User: What is the starting design, and how does it sit on its target?

Advisor: It is a 70-residue minibinder against a YdhG-like domain-containing protein from Actinomycetes.

Target: MGAANDEAAIDAVAGTASPTVRRLVHDAVAMLRAVVPDAQLDVDAAAKLIGFTFAPGTYKGLFAGVIAHRGHVNLMFSNGVELISIAPEHLLQGTGKKARHITLTDPDQLADHEIRQLLRVAAERTRVSLS

Starting binder: MLRVIALDKTMTEDEVLEFLDENSVSDEDKGKILEFFKKSRDGEDGYFENENFVSYADDEFVFVFFKRPR

Modelled complex:
């Protein structure tokens, strides 16, 4: 929808986080937009989550999310278990049977080819699952 | 808009229930969400799903993603 609404909502997700985390949230969103430019956003400031989706308003369309924490950002993959076989060891974290995340503490991680490739695969798998 | 709720793991159970009420969560879902919140805080489960919602826990939050728009 409007870019100004998105920017305000993105800022709100960072909330009272440190300047470092606030910048990392914005940089992570910028990276996701560059890697998957046709994705849409579902942002809920109260939830501290910026969701990337191909079907706004649905969980099924959600393939990734940017989550602001006090000292870092988590890049969440809603179906991250499906990505474990193609990910470097130890990159994907979390437990349970579906979602995984990558802990981001350094903006240099956003240039990581492996992270960017996981986003492309996650996006493509979600596009296929919706067709 | 996808409806998402984030519960800080430092919340007390009463705070969780109050927050869910403020967010218009049904009594049935409140019970299930609280049960998962307690398990995830204790390190037992990182994922829960039923017909109504998906819940994912990371190191600081329990998220609830509702499958249907309000």
């Amino acid at each position: 929808m409007g870019a100004a609404n998105d920017e305000a909502a993105i800022d709100a997700v960072a909330g009272t986080a440190s300047p470092t985390v606030r910048r990392l949230v914005h940089d992570a969103v910028a990276m996701l937009r560059a890697v998957v430019p046709d994705a849409q956003l579902d942002v809920d400031a109260a939830a501290k989550l910026i969701g990337f989706t191909f079907a706004p308003g649905t969980y099924k369309g959600l393939f990734a999310g940017v989550i602001a924490h006090r000292g870092h950002v988590n890049l969440m993959f809603s179906n991250g278990v499906e990505l474990i076989s193609i990910a470097p060891e130890h990159l994907l974290q979390g437990t349970g049977k579906k979602a995984r995340h990558i802990t981001l503490t350094d903006p240099d991680q956003l240039a990581d080819h492996e992270i960017r490739q996981l986003l492309r695969v996650a996006a493509e798998r979600t596009r296929v699952s919706l067709s | 808009m996808l409806r998402v709720i984030a519960l800080d793991k430092t919340m007390t159970e009463d705070e969780v229930l109050e927050f869910l009420d403020e967010n218009s969560v049904s009594d049935e879902d409140k019970g299930k969400i609280l049960e998962f919140f307690k398990k995830s805080r204790d390190g037992e489960d990182g994922y829960f799903e039923n017909e109504n919602f998906v819940s994912y826990a990371d190191d600081e939050f329990v998220f609830v993603f509702f499958k249907r728009p309000r």

All structures and binding changes here come from computer modelling of the interface, not from measurement.

The binder's third strand lays Phe61, Phe63 and Phe65 against the target, and its second strand adds Val54 and Tyr56. In the loop between them, Asp58, Asp59 and Glu60 form hydrogen bonds with a polar patch made of the target's His69, His72 and Asn74. The binder's N-terminal stretch lies near the target's Asp42 and Ala47, while its Tyr47 rests against the target loop carrying Gly96 and Lys98.

User: What does F65V do?

Advisor: This variant is predicted to bind far more weakly. On the binder's third strand, Phe65 nestles among the target's Leu49, Tyr59, Leu62 and Met76. With valine, the model finds no reliable placement for the binder, probably because the short side chain cannot span this hydrophobic patch.

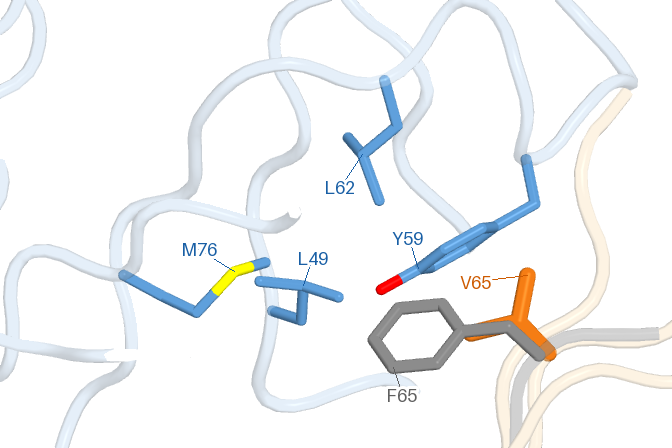
F65V beside the target's Leu49, Tyr59, Leu62 and Met76, with the old side chain gray, the new one orange and target residues blue. Here and below, any dashes link polar atoms that lie close in one sampled model; the description keeps to bonds found in a majority of the models.

User: How about Y56V, on the second strand?

Advisor: Predicted affinity decreases. The binder's Tyr56 touches the target's Met76 and Ala99 and hydrogen-bonds to His101, whereas valine keeps only the Ala99 contact. The site seems to suit a side chain with both a broad ring and a polar tip.

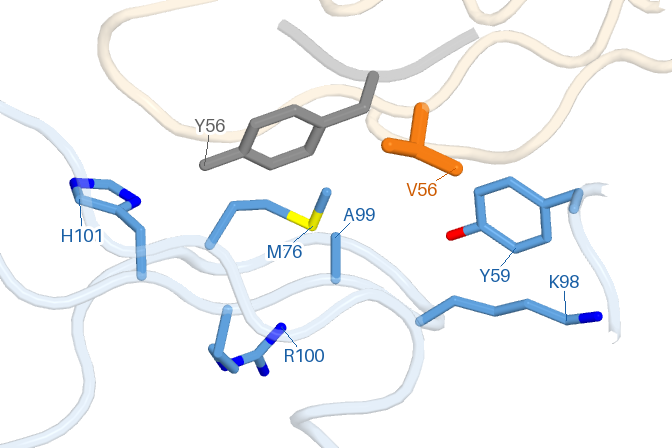
Y56V with the target's Met76, Ala99, His101 and neighboring residues.

User: And serine at position 65, F65S?

Advisor: Predicted affinity drops sharply. Again the binder has no dependable modelled position once Phe65 is gone. Serine is small and polar, so it probably offers little to the target's Leu49, Tyr59, Leu62 and Met76.

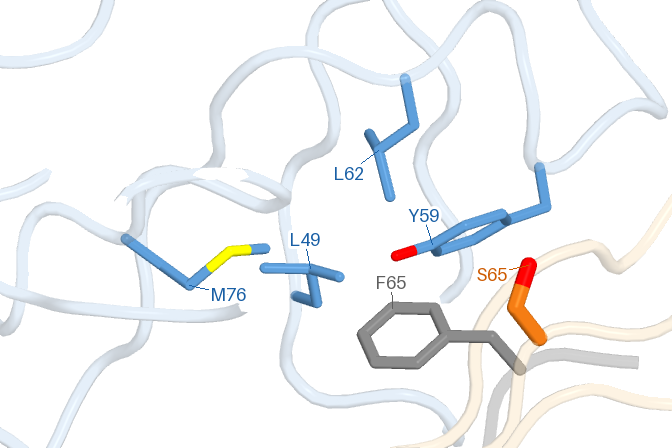
F65S beside the target's Leu49, Tyr59, Leu62 and Met76.

User: What happens with Y47Q?

Advisor: The variant is predicted to bind more tightly, and it becomes the best design so far. Like the tyrosine, Gln47 in this binder loop lies against the target's Gly96 and Lys98, but it also hydrogen-bonds to the backbone of Lys97, Lys98 and Ala99. A flexible amide that can both donate and accept hydrogen bonds plausibly suits exposed backbone. Elsewhere, the binder's Tyr56 picks up the target's Arg100, and Phe63 picks up Leu49.

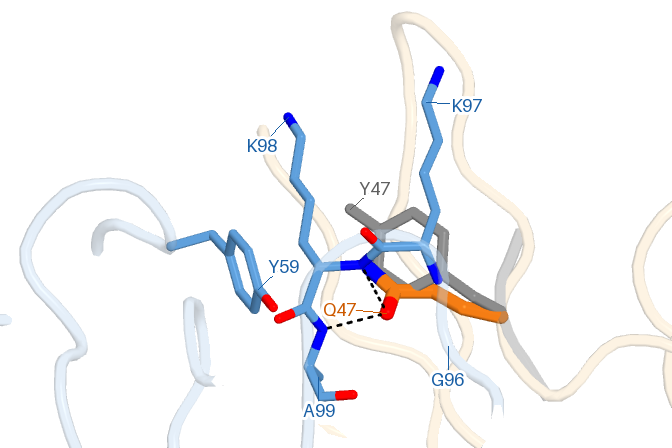
Y47Q with the target's Tyr59 and the stretch from Gly96 to Ala99.

User: What about G46A, right next door?

Advisor: It is predicted to bind more weakly than the best design so far. The binder's Gly46 makes main-chain hydrogen bonds with the target's Thr95, while alanine only grazes Thr95 and Gly96. The binder's Phe65 also loses the target's Met76. Glycine may allow a backbone shape or a close approach that even a methyl group hinders.

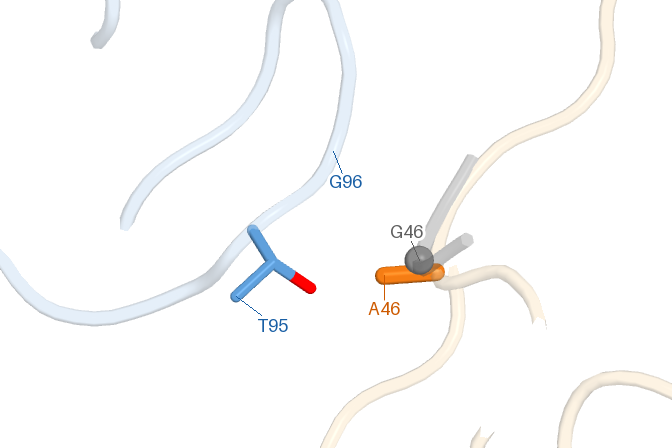
G46A next to the target's Thr95 and Gly96.

User: How does F61R fare?

Advisor: Predicted affinity increases, so Arg61 is carried forward with Gln47. Phe61, on the binder's third strand, leans on the target's Lys48 and His69. Arginine gives up Lys48, stays against His69, and hydrogen-bonds to His69 and to the backbone of Ala47 and Ala68. Its long reach and hydrogen-bond donors likely suit this polar edge better than a ring does. The binder's Glu60 also gains contact with the target's His72, though Tyr56 loses Arg100.

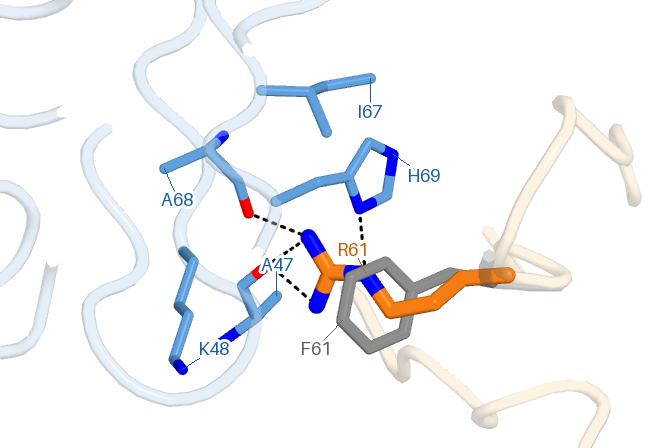
F61R among the target's Ala47, Lys48, Ile67, Ala68 and His69.

User: What does F65V do with those two mutations in place?

Advisor: The variant is predicted to bind more weakly. This time the binder can be placed, but Val65 reaches only the target's Tyr59, leaving Leu49, Leu62 and Met76. The binder also loses hydrogen bonds from Gly46 to the target's Thr95 and from Arg61 to His69. The two retained mutations may cushion the loss of the ring, but they do not make up for it.

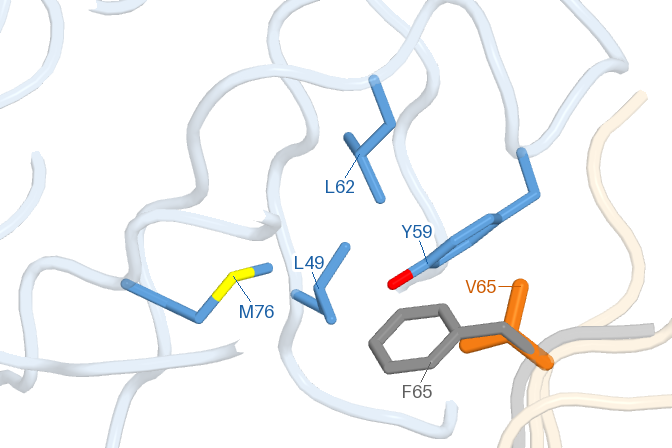
F65V with the target's Leu49, Tyr59, Leu62 and Met76.

User: And V54M?

Advisor: Predicted affinity goes down. Val54, on the binder's second strand, touches the target's Tyr59, and methionine does the same without finding another partner. The contacts don't explain the decrease, though a compact, β-branched residue may simply sit better in this strand.

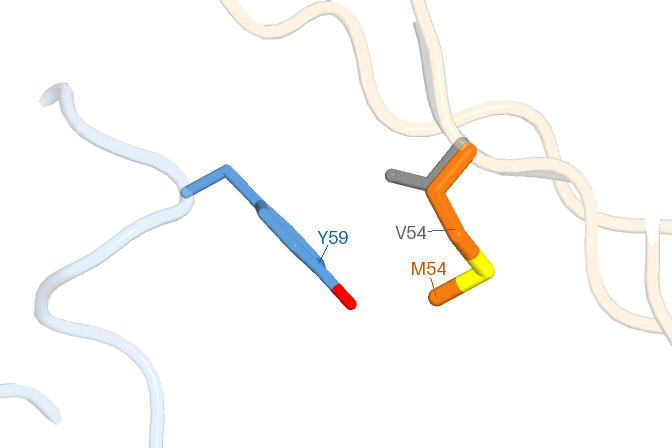
V54M beside the target's Tyr59.

User: What comes of E49D?

Advisor: This mutation is predicted to make the design bind more weakly. Glu49, in a binder loop, forms a salt bridge with the target's Lys98. Aspartate keeps it and adds contact with Lys97. However, despite some new packing elsewhere, the binder's Gln47 loses hydrogen bonds to the backbone of the target's Lys98 and Ala99, and Gly46 loses one to Thr95. Holding the salt bridge with a shorter side chain may pull the loop out of place.

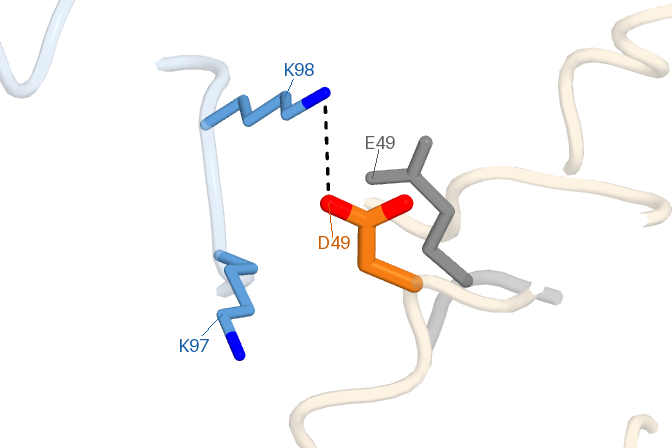
E49D with the target's Lys97 and Lys98.

User: What about tryptophan at position 54, V54W?

Advisor: Here predicted affinity decreases. Tryptophan reaches beyond valine's partner, the target's Tyr59, to Ser78, Lys98 and Ala99. Yet the binder's Phe65 loses the target's Tyr59, Phe63 loses Leu49, and Val4 trades Ala47 for Leu49. The bulky ring appears to gain its contacts at the expense of the central hydrophobic packing.

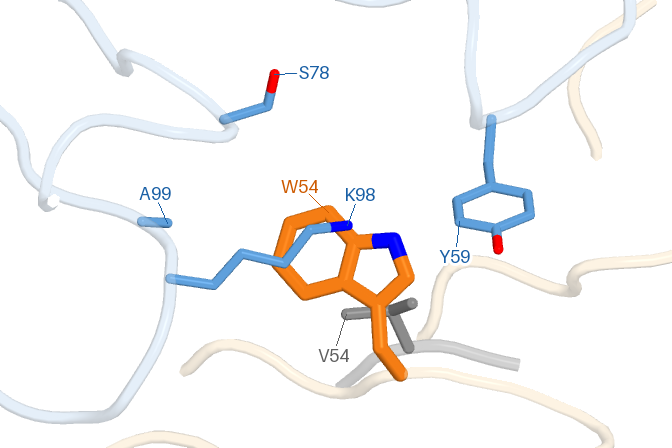
V54W among the target's Tyr59, Ser78, Lys98 and Ala99.

User: What does D58N do in the acidic loop?

Advisor: The variant is predicted to bind much more weakly. Asparagine preserves the hydrogen bonds that the binder's Asp58 makes with the target's His69 and Asn74, but no longer packs against His69. The neighboring binder residue, Asp59, loses its bonds to the target's His72 and Asn74, although Glu60 gains one to His69. Since the two side chains are so alike in shape, the carboxylate itself probably matters, perhaps in organizing the loop against the histidines.

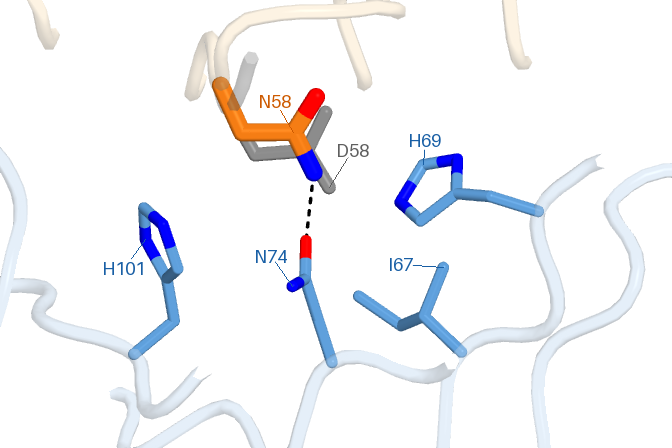
D58N near the target's Ile67, His69, Asn74 and His101.

User: And D58Y?

Advisor: Predicted affinity falls steeply. Tyrosine rests against the target's His101 and makes none of aspartate's hydrogen bonds to His69 and Asn74. The binder's Tyr56 also loses its bond to His101, and Glu60 stops packing against His69. A large neutral ring seems a poor substitute for a small acid in this polar network.

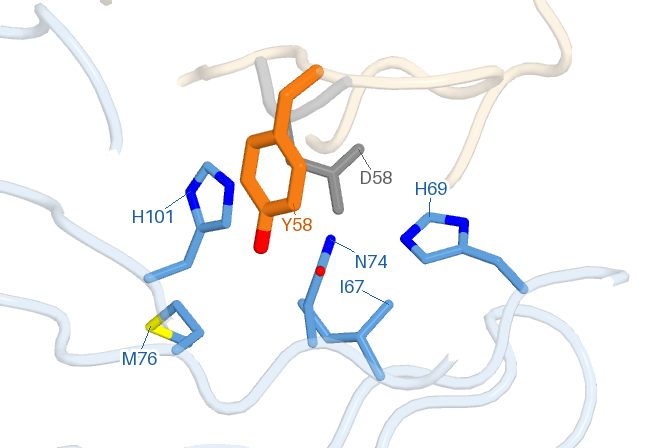
D58Y near the target's His69, Asn74, Met76 and His101.

User: What is the result of F53Y?

Advisor: It is predicted to bind more tightly, and Tyr53 joins Gln47 and Arg61 in the best design so far. Neither ring at this second-strand position keeps up any contact with the target, so the effect is presumably indirect. The binder's Val4 gains a backbone hydrogen bond to the target's Asp44, Phe36 meets Gly96, and Gly46 gains a backbone bond to Gly96 while losing one to Thr95. The binder's Leu2 leaves the target's Gly57 and Thr58. The added hydroxyl may subtly change how the binder settles.

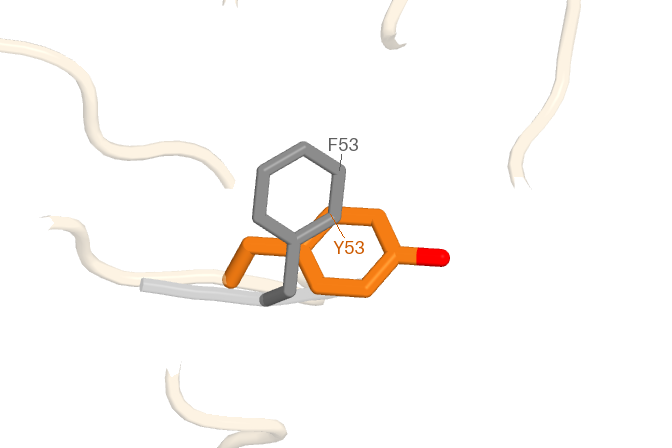
F53Y on the binder, with no target residue close enough to be drawn.

User: How about S40E, in the second helix?

Advisor: Predicted affinity decreases. The binder's Ser40 only skims the target's Thr95, and glutamate forms a hydrogen bond with it. But the binder's Phe36 and Gly46 both lose their contacts with the target's Gly96. The longer, charged side chain may shift how the binder meets this loop, at a cost the new bond does not repay.

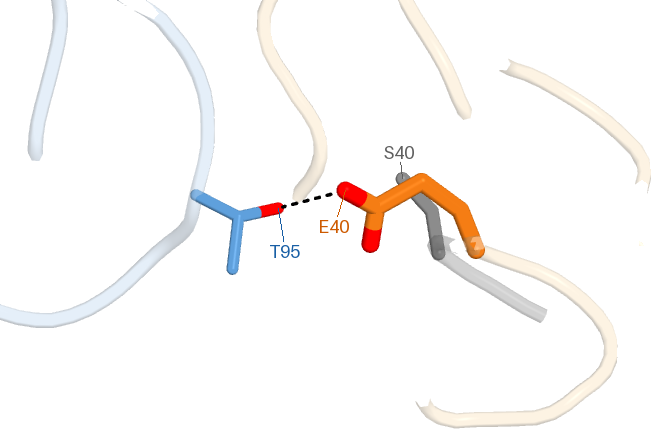
S40E beside the target's Thr95.

User: What does R68T do?

Advisor: Predicted affinity is about the same, so the mutation is not kept. Near the binder's C-terminus, arginine and threonine alike only brush the target's Gly57, which suggests that neither contributes much.

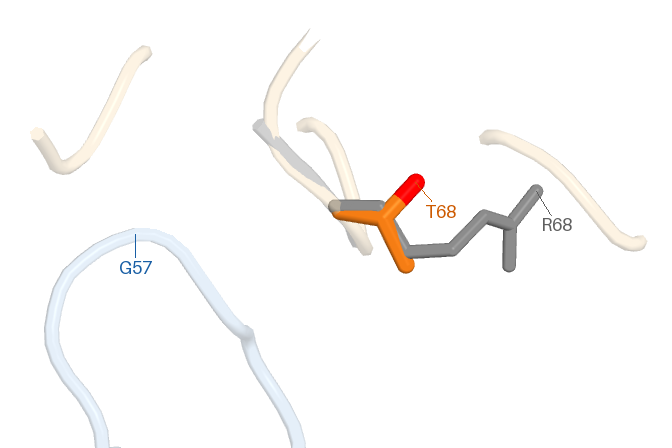
R68T near the target's Gly57.

User: And D45E?

Advisor: The variant is predicted to bind about as tightly as the best design so far, and Asp45 stays. Either acid in this binder loop makes only glancing contact with the target's Thr95, so the extra length appears to have nothing to engage.

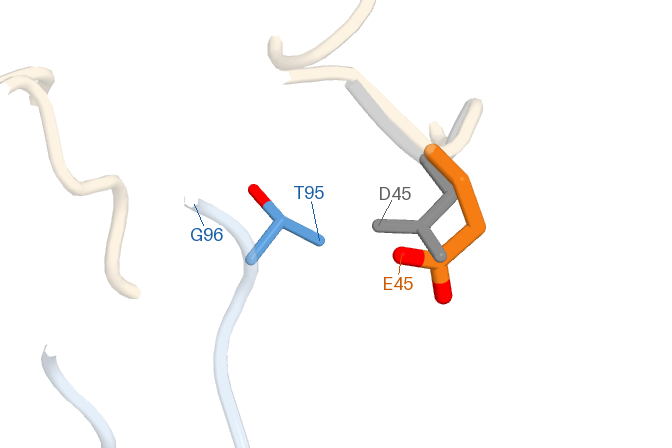
D45E near the target's Thr95 and Gly96.

User: What about asparagine at position 46, G46N?

Advisor: The design is predicted to bind more weakly. The binder's Gly46 now pairs its backbone with that of the target's Gly96, and asparagine replaces this with a hydrogen bond to Thr95. The pose shifts too: among other changes, the binder's Phe36 leaves the target's Gly96, Gln47 stops packing against Lys97, and Val4 loses its bond to Asp44. As with alanine, a side chain here seems to disturb the loop's fit.

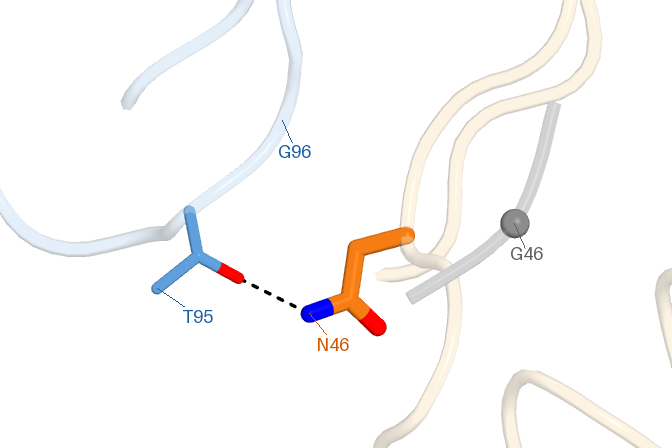
G46N with the target's Thr95 and Gly96, the old binder overlaid on the new pose.

User: How does F63V turn out?

Advisor: There is a large decrease in predicted affinity. Phe63, on the binder's third strand, lies against the target's Leu49 and Ile67, whereas valine holds no lasting contact. The binder's Leu2 and Val4 also lose their backbone hydrogen bonds to the target's Asp42 and Asp44. Valine is hydrophobic but probably too short to anchor the sheet here.

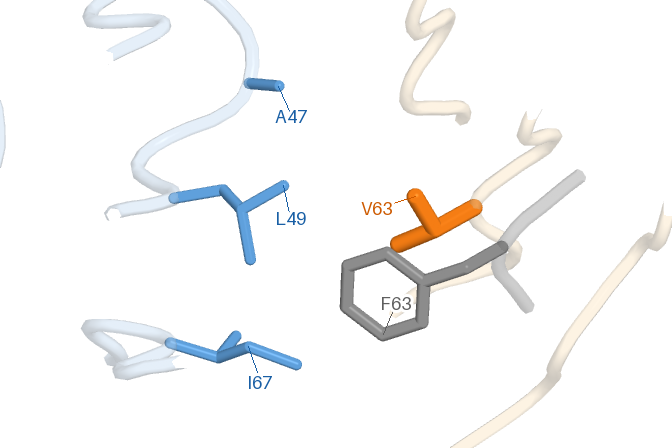
F63V beside the target's Ala47, Leu49 and Ile67.

User: What happens with F36T?

Advisor: Predicted affinity is essentially unchanged, and Phe36 is retained. From the binder's second helix, the ring touches the target's Gly96, while threonine has no consistent partner. The binder's Gly46 loses its bond to Gly96 and Glu49 stops packing against Lys97, but Asp45 gains contact with the target's Thr95 and a hydrogen bond to the Gly96 backbone. These exchanges may roughly cancel.

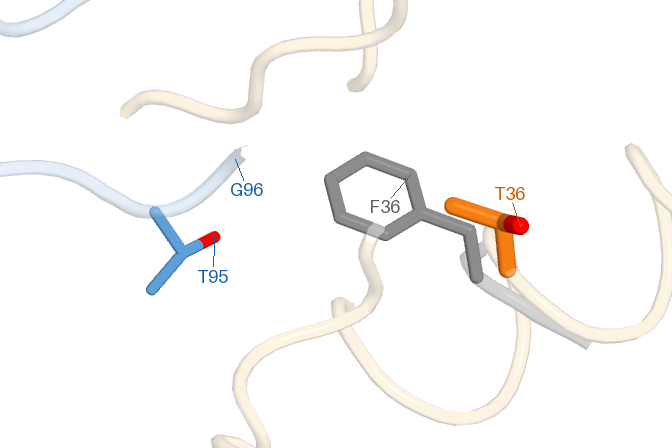
F36T near the target's Thr95 and Gly96.

User: Which design is best overall?

Advisor: The one carrying Y47Q, F53Y and F61R. It is predicted to bind far more tightly than the starting design, and its modelled interface is confident.

Final binder: MLRVIALDKTMTEDEVLEFLDENSVSDEDKGKILEFFKKSRDGEDGQFENENYVSYADDERVFVFFKRPR

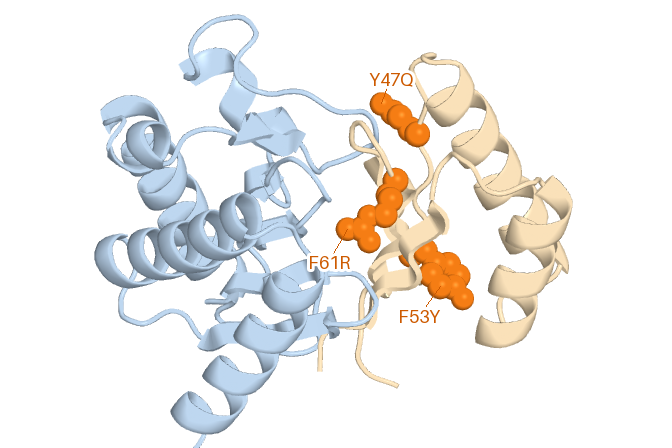
The whole final complex, with the target pale blue, the binder pale orange and the side chains that differ from the start as orange spheres.

User: So what does this target want from a binder?

Advisor: The predictions favor a large hydrophobic center bordered by polar contacts. The binder's Phe63 and Phe65 cover the target's Leu49, Tyr59, Leu62, Ile67 and Met76, and Tyr56 adds packing and a hydrogen bond to His101. Shrinking any of these rings lowers predicted affinity, whereas binder position 54 does better with valine than with the larger residues tried.

At the target's His69, His72 and Asn74, the predictions favor the binder's acidic loop, with aspartate at 58 rather than asparagine or tyrosine. Beside it, arginine at 61 can bond to target backbone.

Facing the target's loop from Thr95 to Ala99, the binder does best with glycine at 46, glutamine at 47 and glutamate at 49 for the salt bridge to Lys98. The exact contacts here vary, and in the final model Gln47 mainly packs against the target's Lys97. Tyrosine at binder position 53 is favored without touching the target, while 36, 45 and 68 tolerate the substitutions tried.

The predictions argue against small side chains in the hydrophobic center, losing the acid at 58, adding a side chain at 46, and gaining a local contact at the expense of the surrounding fit, as V54W and S40E appear to do.